The antibody Fv covered a largely helical surface of the bacterial small ribosomal subunit protein bS20, centred on two helices and the short loop between them. This surface was rich in lysine and arginine, with small residues among them and a glutamate at one end.

Target sequence: MPHIPVHPSAEKRHRQSEKRYAHNHAIKSRAHTAVKQALEAIGGTDRAAAELAMREAEKVLSKAASKGTIPRNTVSRRISRIAIRFHKAHGAAEA

Starting Fv: VH: QVQLQQSGAELVRPGTSVKVSCKASGYTNTSFFMEWIKQRPGQGLEWIGVIYLSEGDKNYNEKFRVKATLTADKSSSTAYMQLSSLTSDDSAVYFCARDKFEYWGQGTLVTVSA VL: DIVMTQAAPSVPVTPGESVSISCRSSKSLLDDDGDNHLFWFLQRPGQSPQVLIYRASKRASGVPDRFSGSGSGTAFTLRISRVEAEDVGVYYCMQGMENPLTFGSGTRLEIK

A model of the two together, with the target as the first chain:
């Protein structure tokens, strides 16, 4: 009778899959939060705070794209949208 | 205008290592990521991985996790890919690309010959 | 990994005619926002790949309007109208939905 060994690698792969799912969710949640915070700061009157929040959103979104948790085109579009809103609110001070 | 300039062709022996560079120029922002792609002669395209130059974060295609090492020099806006333990299967043109694949380097031919 | 399938390895075309190139993905590329994360590239002989289409249907900067992309979910088409000699090369689809990014095997456009 040939042996039927338990497949420890199957259990390991399952645990690793659960960790990847949780990690990806955290990345998406952090990206969502960073975008929200950037838009809120842009809506305020403090240009320096808005710029810092916008750069943080760009950083978080770019990391999400590199890890593959948010598609590259989506990240690029969201960064561009944030930058356009920042410029409208704070960067277009007419001389 | 963004330009990606890659290092020159390499003719190397099996079992050695090679390091390909990709220098970005034409803008001042270093917050971007660089994709690396392999194309064997007469064959299709394979994604190797990506590096976020600002912080050095990287992600690999599992097929290349042991073979390739991605690094970056933020101050010179240059990304690097090192290929280790070279075999004839590593003979290919290697490309860098960025900005949703809108900009591509010219490619670096690596030839692994006994 | 998402498998990208281009069933036709080559497509012959007469200059001035139109041609369509097909691509299928093993998993939907349509996100919750209604965007399809599919790219089309052209690689002319001896050159680096050049992006033609992103988000399944959007032309990249400088790409003539005779190139158009269509499709959604798992089935996509690149249409080239009024084919010119400079269109000769290999056309690749690629999914941008998740890592690892994956390419189709390519479809060679040949002038007959």
């Amino acid at each position: 009778m040939p042996h039927i060994p338990v497949h420890p690698s199957a259990e390991k792969r399952h645990r690793q899959s659960e960790k990847r799912y949780a990690h990806n969710h955290a990345i998406k949640s952090r990206a969502h939060t960073a975008v929200k915070q950037a838009l809120e700061a842009i809506g305020g009157t403090d240009r320096a705070a808005a710029e810092l929040a916008m750069r943080e959103a760009e950083k978080v979104l770019s990391k999400a794209a590199s890890k593959g948790t948010i598609p590259r085109n989506t990240v690029s579009r969201r960064i561009s949208r944030i930058a356009i809103r920042f410029h409208k609110a704070h960067g277009a001070a007419e001389a | 205008q963004v330009q990606l300039q890659q290092s020159g062709a390499e003719l190397v022996r099996p079992g050695t290592s090679v390091k390909v560079s990709c220098k970005a120029s034409g803008y001042t922002n270093t917050s971007f990521f660089m994709e690396w792609i392999k194309q064997r002669p007469g064959q299709g395209l394979e994604w190797i991985g990506v590096i976020y130059l600002s912080e050095g974060d990287k992600n690999y295609n599992e097929k290349f996790r042991v073979k390739a090492t991605l690094t970056a020099d933020k101050s010179s806006s240059t990304a690097y890919m090192q290929l280790s333990s070279l075999t004839s299967d590593d003979s290919a043109v290697y490309f860098c690309a960025r900005d949703k694949f809108e900009y591509w380097g010219q490619g670096t031919l690596v030839t692994v010959s006994a | 990994d998402i498998v990208m399938t281009q069933a036709a390895p080559s497509v012959p075309v007469t200059p001035g005619e139109s041609v369509s190139i097909s691509c299928r993905s093993s998993k939907s590329l349509l996100d919750d926002d209604g965007d399809n994360h599919l790219f089309w590239f052209l690689q002319r002989p001896g050159q680096s790949p050049q992006v033609l289409i992103y988000r399944a249907s959007k032309r990249a900067s400088g790409v003539p309007d005779r190139f158009s992309g269509s499709g959604s979910g798992t089935a996509f088409t690149l249409r080239i109208s009024r084919v010119e000699a400079e269109d000769v090369g290999v056309y690749y689809c690629m999914q941008g939905m998740e890592n690892p990014l994956t390419f189709g095997s390519g479809t060679r456009l040949e002038i007959k």

Every structure and binding effect described here was computed, not measured. Residues are numbered sequentially along each chain; the antibody's are marked VH or VL, and unmarked residues are the target's.

In the starting model, Arg72 formed a salt bridge with VH Glu35 and a hydrogen bond with VL Asn99, and lay against VH Phe33 and VL Leu101. CDR-H2 followed the helix from Lys59 to Ser66, while aspartates in CDR-L1 paired with Arg77 and Arg78. Each mutant was made from the best design so far, called the working design.

## Mutant 1: VH E55L

VH E55L replaced a glutamate that rested against Lys59. Relative to the starting design, the mutant was predicted to bind far better, and it became the working design.

The leucine touched both Glu58 and Lys59. Nearby, VH Tyr52 gained contact with Glu58 and Ile79, and VH Ser54 formed a hydrogen bond with Glu58. Removing a negative charge probably let the loop settle beside this acidic residue, while leucine supplied a nonpolar surface for the target's side-chain carbons.

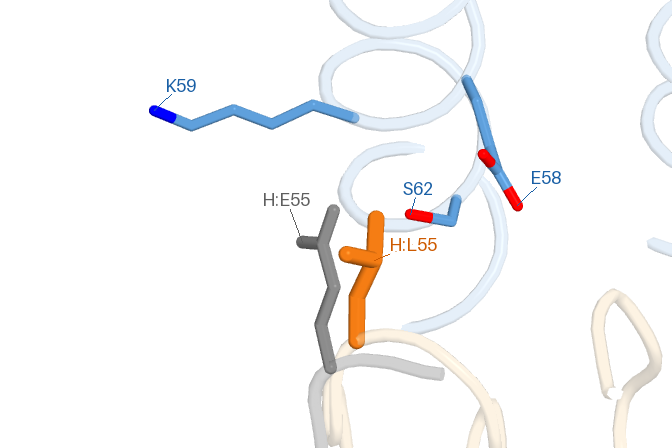
VH E55L beside Glu58, Lys59 and Ser62, with the old binder laid onto the new pose (old side chain gray, new one orange, target residues blue). In every panel, a dashed line is a polar contact in that particular model; the text follows the consensus of the predictions, so the two can differ.

## Mutant 2: VH S54K and K100N

VH S54K changed the serine bonded to Glu58, and VH K100N changed a lysine lying against Asn73. With these mutations, the modelled complex seemed more tightly bound, and both were kept.

VH Lys54 made a salt bridge with Glu58, and VH Asn100 a hydrogen bond with Asn73, although VH Tyr52 lost Ile79 and VH Leu55 lost Glu58. In effect, a positive charge moved from a basic neighbourhood to an acidic one. Either half of that exchange could have helped.

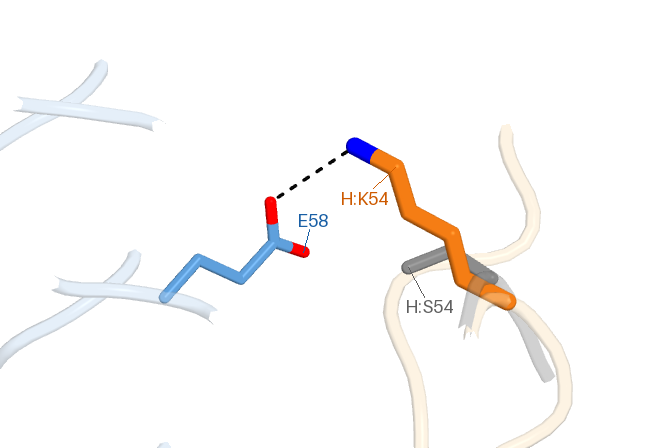
VH S54K beside Glu58.

## Mutant 3: VH L55S and VL G96L

VH L55S shortened the leucine resting on Lys59, while VL G96L enlarged a glycine that grazed Pro71. All told, this mutant was predicted to bind much more weakly, and it was discarded.

VH Ser55 found no lasting partner, and VH Asp57 lost its hydrogen bond to Ser62. VL Leu96 reached Asn73, as did a hydrogen bond from VL His37. Lost packing in CDR-H2 may have outweighed these additions, or the new leucine may itself have fitted poorly.

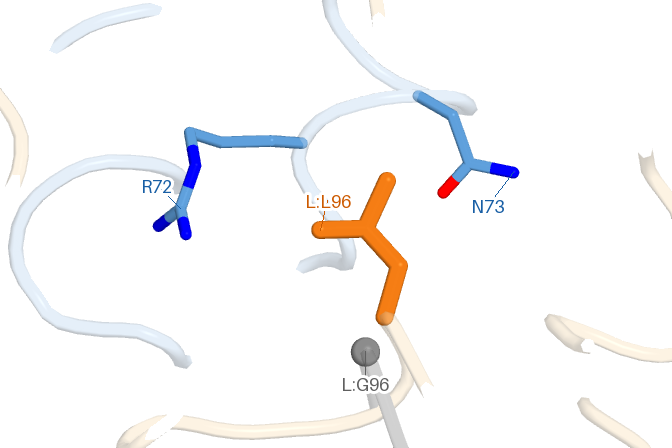
VL G96L with Arg72 and Asn73.

## Mutant 4: VL N36Q, H37Q, R55S and M97L

VL H37Q altered a contact with Pro71, and VL R55S removed an arginine beside Arg77. VL N36Q changed a residue with no steady contact, and VL M97L one that only brushed Gly68 and Pro71. Swapping in all four was expected to make a stronger binder, and they entered the working design.

VL Gln37 kept Pro71 and hydrogen-bonded to Asn73, which VL Ser55 only skimmed. The other two positions remained peripheral. Elsewhere, VL Asp32 paired with Lys28 and VH Leu55 regained Glu58. Relief of repulsion between the arginines was a plausible contributor, though no mutation was tested alone.

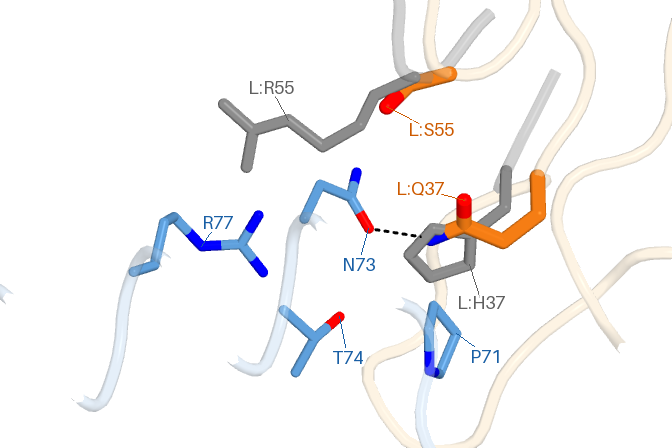
VL H37Q and R55S with Pro71, Asn73, Thr74 and Arg77.

## Mutant 5: VH F33P with VL D33N, D35L and S55A

VH F33P removed a ring touching Ser62, Ala65, Arg72 and Val75. VL D33N and D35L neutralized aspartates paired with Arg77, the first also with Arg78, and VL S55A trimmed the serine near Asn73. In predicted binding, this was a large step backward, and the working design stood.

The antibody adopted a different pose, with VH Pro33 on Ser80 and VL Asn33 on Val35; VL Leu35 and VL Ala55 had no steady partners. Losing the ring and the salt bridges together probably left too little to hold the original orientation.

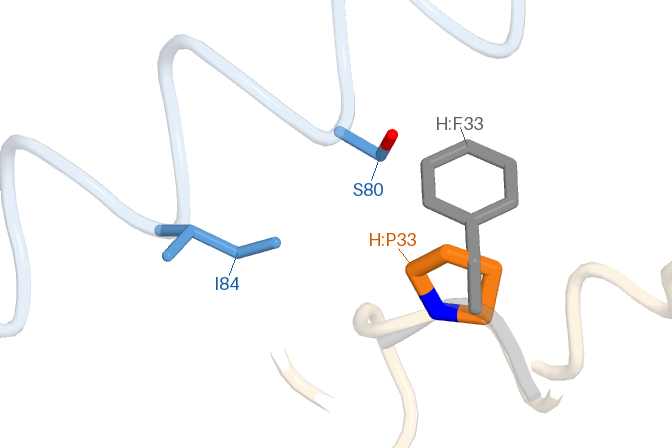
VH F33P with Ser80 and Ile84, the old binder laid onto the new pose.

## Mutant 6: VH L55E and N100D with VL D33E and L101S

VH L55E restored the acid beside Glu58 and Lys59, and VH N100D put another beside Asn73. VL D33E lengthened the partner of Arg77 and Arg78, while VL L101S shrank a leucine flanking Arg72. Compared with the working design, the mutant was predicted to bind far worse and was dropped.

No reliable pose emerged, so contacts could not explain the result. Renewed repulsion from Glu58 would have been consistent with the first mutant.

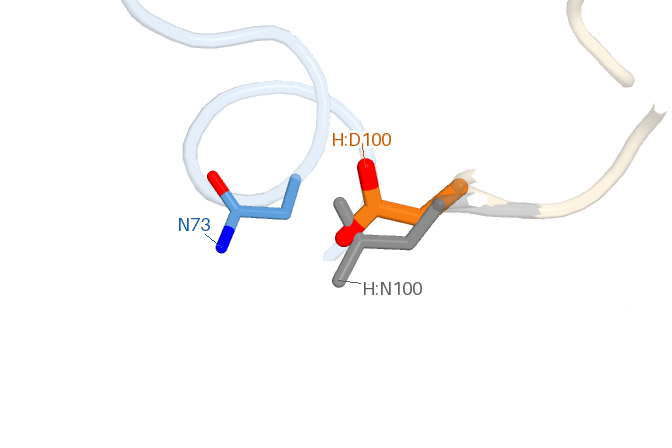
VH N100D beside Asn73, the mutant laid onto the earlier design's pose.

## Mutant 7: VH K54E, L55E and D57N with VL L101N

VH K54E and L55E turned two partners of Glu58 acidic. VH D57N neutralized the aspartate contacting Ser62 and Lys63, and VL L101N made a neighbour of Arg72 polar. With these mutations, the computed complex seemed much more loosely bound, so none was kept.

The salt bridge to Glu58 vanished, and VH Glu55 retained only Lys59. VH Asn57 shifted to Ser66, and VL Asn101 hydrogen-bonded to Arg72. New hydrogen bonds apparently could not offset the losses, among which placing two acids beside Glu58 was a likely factor.

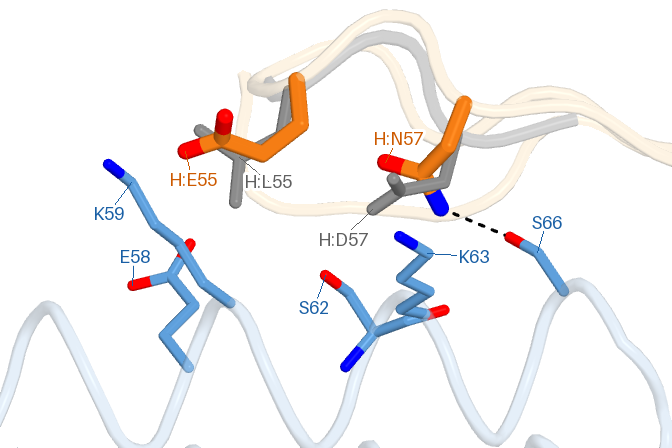
VH D57N and L55E with Glu58, Lys59, Ser62, Lys63 and Ser66.

## Mutant 8: VH F33L and N100L

VH F33L and N100L put leucines in place of the ring beside Ala65 and Arg72 and the amide against Asn73. Overall, the mutant was predicted to bind much more weakly and was set aside.

The pose changed again: VH Leu33 lay against Arg77 and Ser80, and VH Leu100 against Arg81 and Ile84. Hydrophobic character alone may not have substituted for the broad phenyl ring, although the CDR-H3 leucine could also have favored the shift.

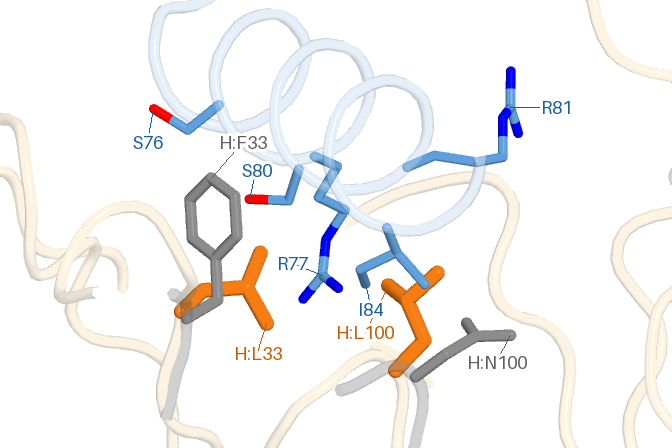
VH F33L and N100L with Ser76, Arg77, Ser80, Arg81 and Ile84, the old binder laid onto the new pose.

## Mutant 9: VL L97R

VL L97R placed a charge where leucine had lightly touched Gly68 and Pro71. The swap was expected to leave an about equally good binder, and the leucine stayed.

The arginine lay near the like-charged Lys28. At this marginal position, its flexible side chain may have remained solvated enough to soften the repulsion.

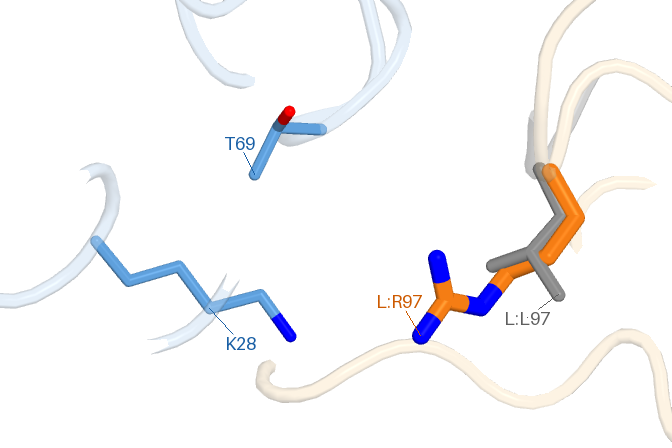
VL L97R with Lys28 and Thr69.

## Mutant 10: VL N99R

VL N99R replaced an asparagine that touched Gly68 and hydrogen-bonded to Arg72 and the backbone of Ser66 and Lys67. For predicted binding, it was a major setback and was rejected.

The mutant could not be placed with confidence. A compact amide presumably suited the exposed backbone at the helix end, whereas arginine brought excess length and a positive charge close to Arg72.

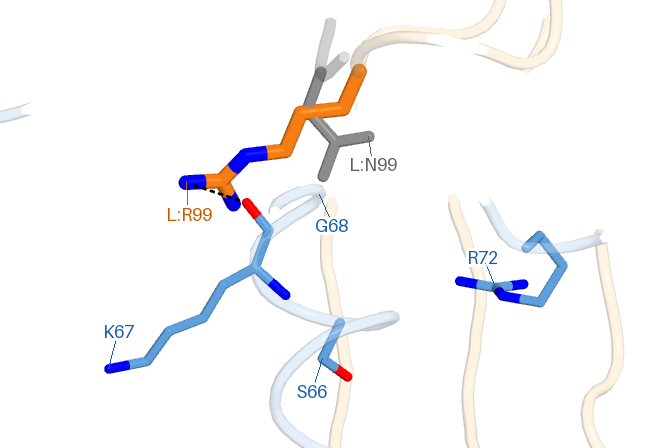
VL N99R with Ser66, Lys67, Gly68 and Arg72.

## Mutant 11: VL G96S

VL G96S added a small side chain to the glycine just within reach of Pro71. Relative to the working design, predicted binding was about the same, and glycine was retained.

Serine likewise only grazed Pro71. There seemed to be room for it, but no useful partner.

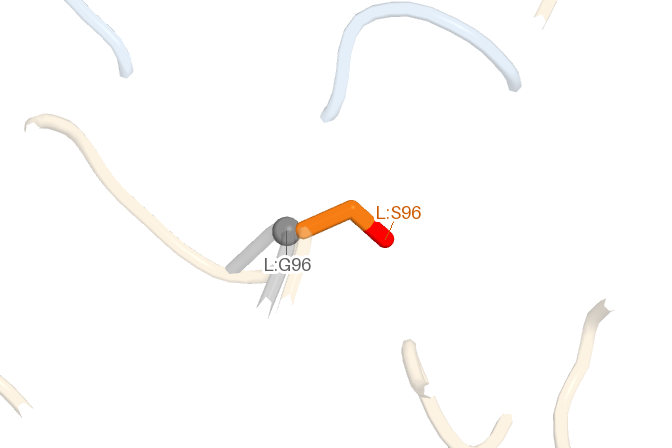
VL G96S, with no target residue close enough to be drawn.

## Mutant 12: VH V50W

VH V50W enlarged a valine set against Ser66 and Arg72. With tryptophan, the modelled complex seemed far more loosely bound, and valine was kept.

The indole touched both residues and also Ala65, but its neighbours rearranged. VH Phe33 exchanged Ser62 for Ser76, VH Tyr52 reached Ile79, and VH Asp57 lost Lys63. The bulky ring probably distorted an already close fit, despite creating new contacts.

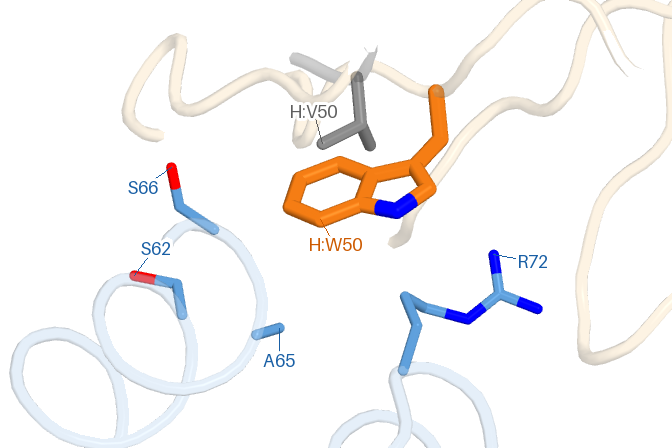
VH V50W with Ser62, Ala65, Ser66 and Arg72.

## Mutant 13: VL Q37Y

VL Q37Y replaced the glutamine that touched Pro71 and hydrogen-bonded to Asn73. All told, the mutant bound much more weakly in the prediction and was not carried forward.

Tyrosine kept Pro71 but bonded to Thr74 instead, and VL Leu101 lost contact with Arg72. The larger, rigid side chain may have displaced the target enough to disturb packing nearby.

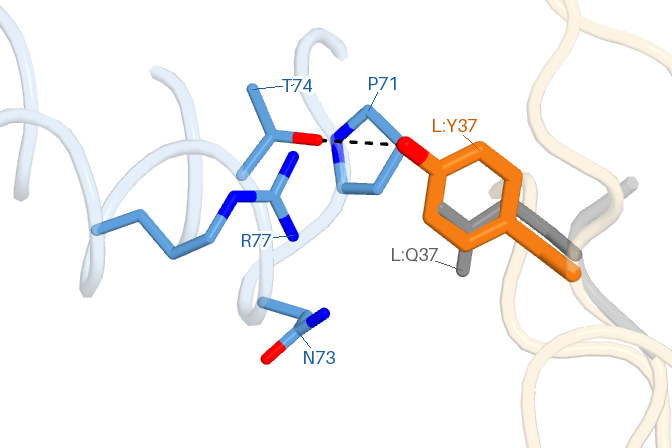
VL Q37Y with Pro71, Asn73, Thr74 and Arg77.

## Mutant 14: VH Y52N

VH Y52N removed a tyrosine that lay across Glu58 and Ser62 and hydrogen-bonded to the former. Swapping in asparagine was expected to give a weaker binder, so tyrosine remained.

Asparagine scarcely reached Ser62 and Ser66. VH Ser31 lost its bond to Glu58, VH Phe33 lost Val75 and VH Val50 lost Ser66, while CDR-L1 gained bonds to Thr74. The ring probably helped seat VH against the target.

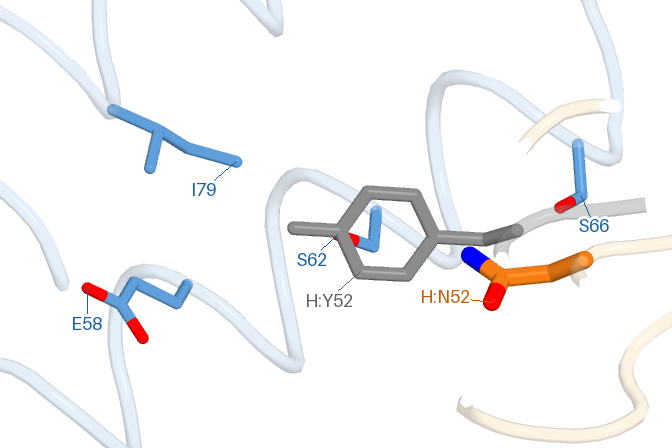
VH Y52N with Glu58, Ser62, Ser66 and Ile79.

## Mutant 15: VH F33S, V50L and N100I with VL S55T

VH F33S and V50L changed two residues flanking Arg72. VH N100I replaced a contact with Asn73, and VL S55T a serine that only brushed it. In computed binding, the set was a large step down from the working design and was discarded.

Without a dependable pose, the cause remained uncertain, although the result matched the other mutants lacking VH Phe33.

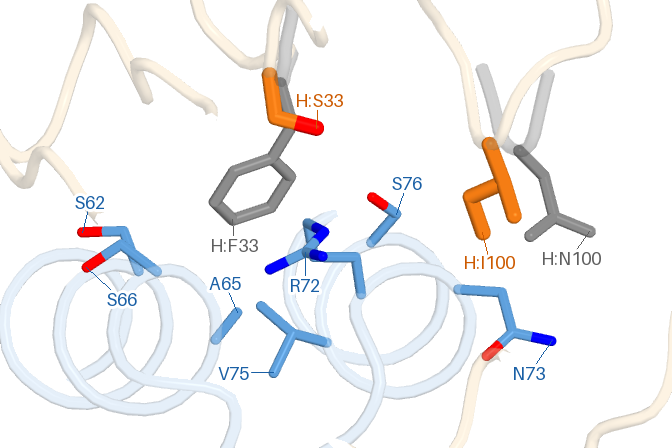
VH F33S and N100I with Ser62, Ala65, Ser66, Arg72, Asn73, Val75 and Ser76, the mutant laid onto the earlier design's pose.

## Mutant 16: VH D57Q, K58L and N100D with VL D31F

VH D57Q altered the partner of Ser62 and Lys63, and VH K58L a lysine skimming Ser66. VH N100D and VL D31F changed contacts with Asn73 and Pro71, respectively. Against the working design, the mutant was predicted to bind worse and was dropped.

VH Gln57 and VH Asp100 gained hydrogen bonds to the target backbone, VL Phe31 added Lys28 and Ile70, and VH Leu58 stayed marginal. However, VL Asp33 lost its salt bridge to Arg78, VH Val50 lost Ser66 and VH Leu55 lost Glu58. These losses, or the removal of two aspartates facing a basic surface, may have outweighed the gains.

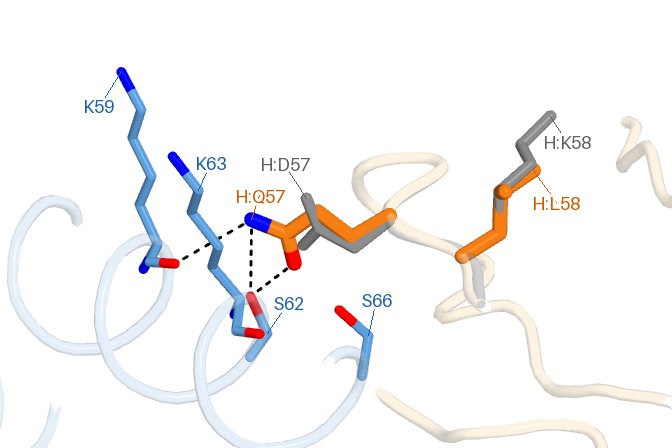
VH D57Q and K58L with Lys59, Ser62, Lys63 and Ser66.

## Mutant 17: VH Y52D and VL Q37H

VH Y52D replaced the ring on Glu58 and Ser62, and VL Q37H restored histidine beside Pro71 and Asn73. With this pair, the predicted complex seemed more loosely bound, and neither was kept.

Histidine preserved the glutamine's contacts, whereas VH Asp52 hardly reached Ser62. Glu58 lost its bond to VH Ser31 and its packing with VH Lys54, and VH Phe33 lost Val75. The resemblance to VH Y52N pointed to the missing tyrosine as the likelier cause.

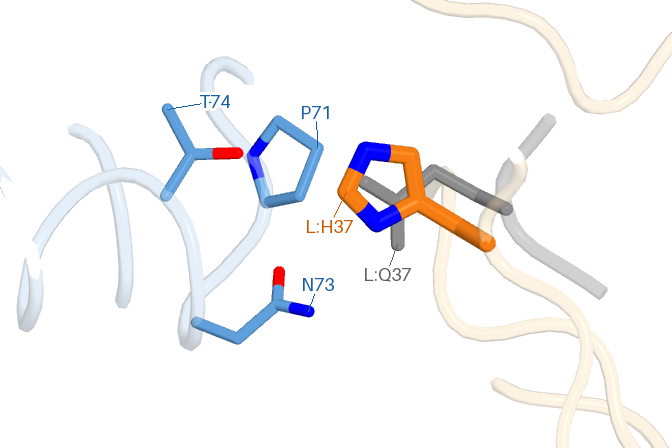
VL Q37H with Pro71, Asn73 and Thr74.

## What the predictions favored

The best design was mutant 4, predicted to bind far better than the start, with a confidently modelled interface. It carried VH S54K, E55L and K100N, and VL N36Q, H37Q, R55S and M97L.

Final Fv: VH: QVQLQQSGAELVRPGTSVKVSCKASGYTNTSFFMEWIKQRPGQGLEWIGVIYLKLGDKNYNEKFRVKATLTADKSSSTAYMQLSSLTSDDSAVYFCARDNFEYWGQGTLVTVSA VL: DIVMTQAAPSVPVTPGESVSISCRSSKSLLDDDGDQQLFWFLQRPGQSPQVLIYSASKRASGVPDRFSGSGSGTAFTLRISRVEAEDVGVYYCMQGLENPLTFGSGTRLEIK

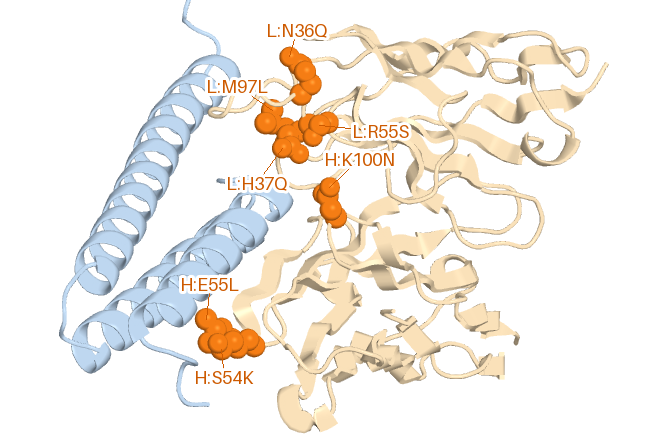
The whole final complex, with the target pale blue, the binder pale orange and side chains that differ from the start as orange spheres.

At the centre, the predictions favored a close fit around Arg72: an aromatic ring at VH Phe33, modest aliphatic side chains at VH Val50 and VL Leu101, and a short amide at VL Asn99. VH Glu35 supplied the countercharge but was never varied, and VH Phe33 and VL Leu101 were changed only in combinations.

Around Glu58 and Lys59, they favored nonpolar VH Leu55, the clearest single gain, together with aromatic VH Tyr52 and positive VH Lys54. Asn73 was suited by the neutral amides of VH Asn100 and VL Gln37, while VL Asp32, VL Asp33 and VL Asp35 complemented Lys28, Arg77 and Arg78.

The changes to avoid were acids beside Glu58, large aromatics at VH 50 or VL 37, arginine at VL 99 and probably VL 55, and loss of the rings at VH 33 or VH 52. Overall, the models favored side chains matched to the local charge and space, and added contacts brought no predicted benefit when the established fit was disturbed.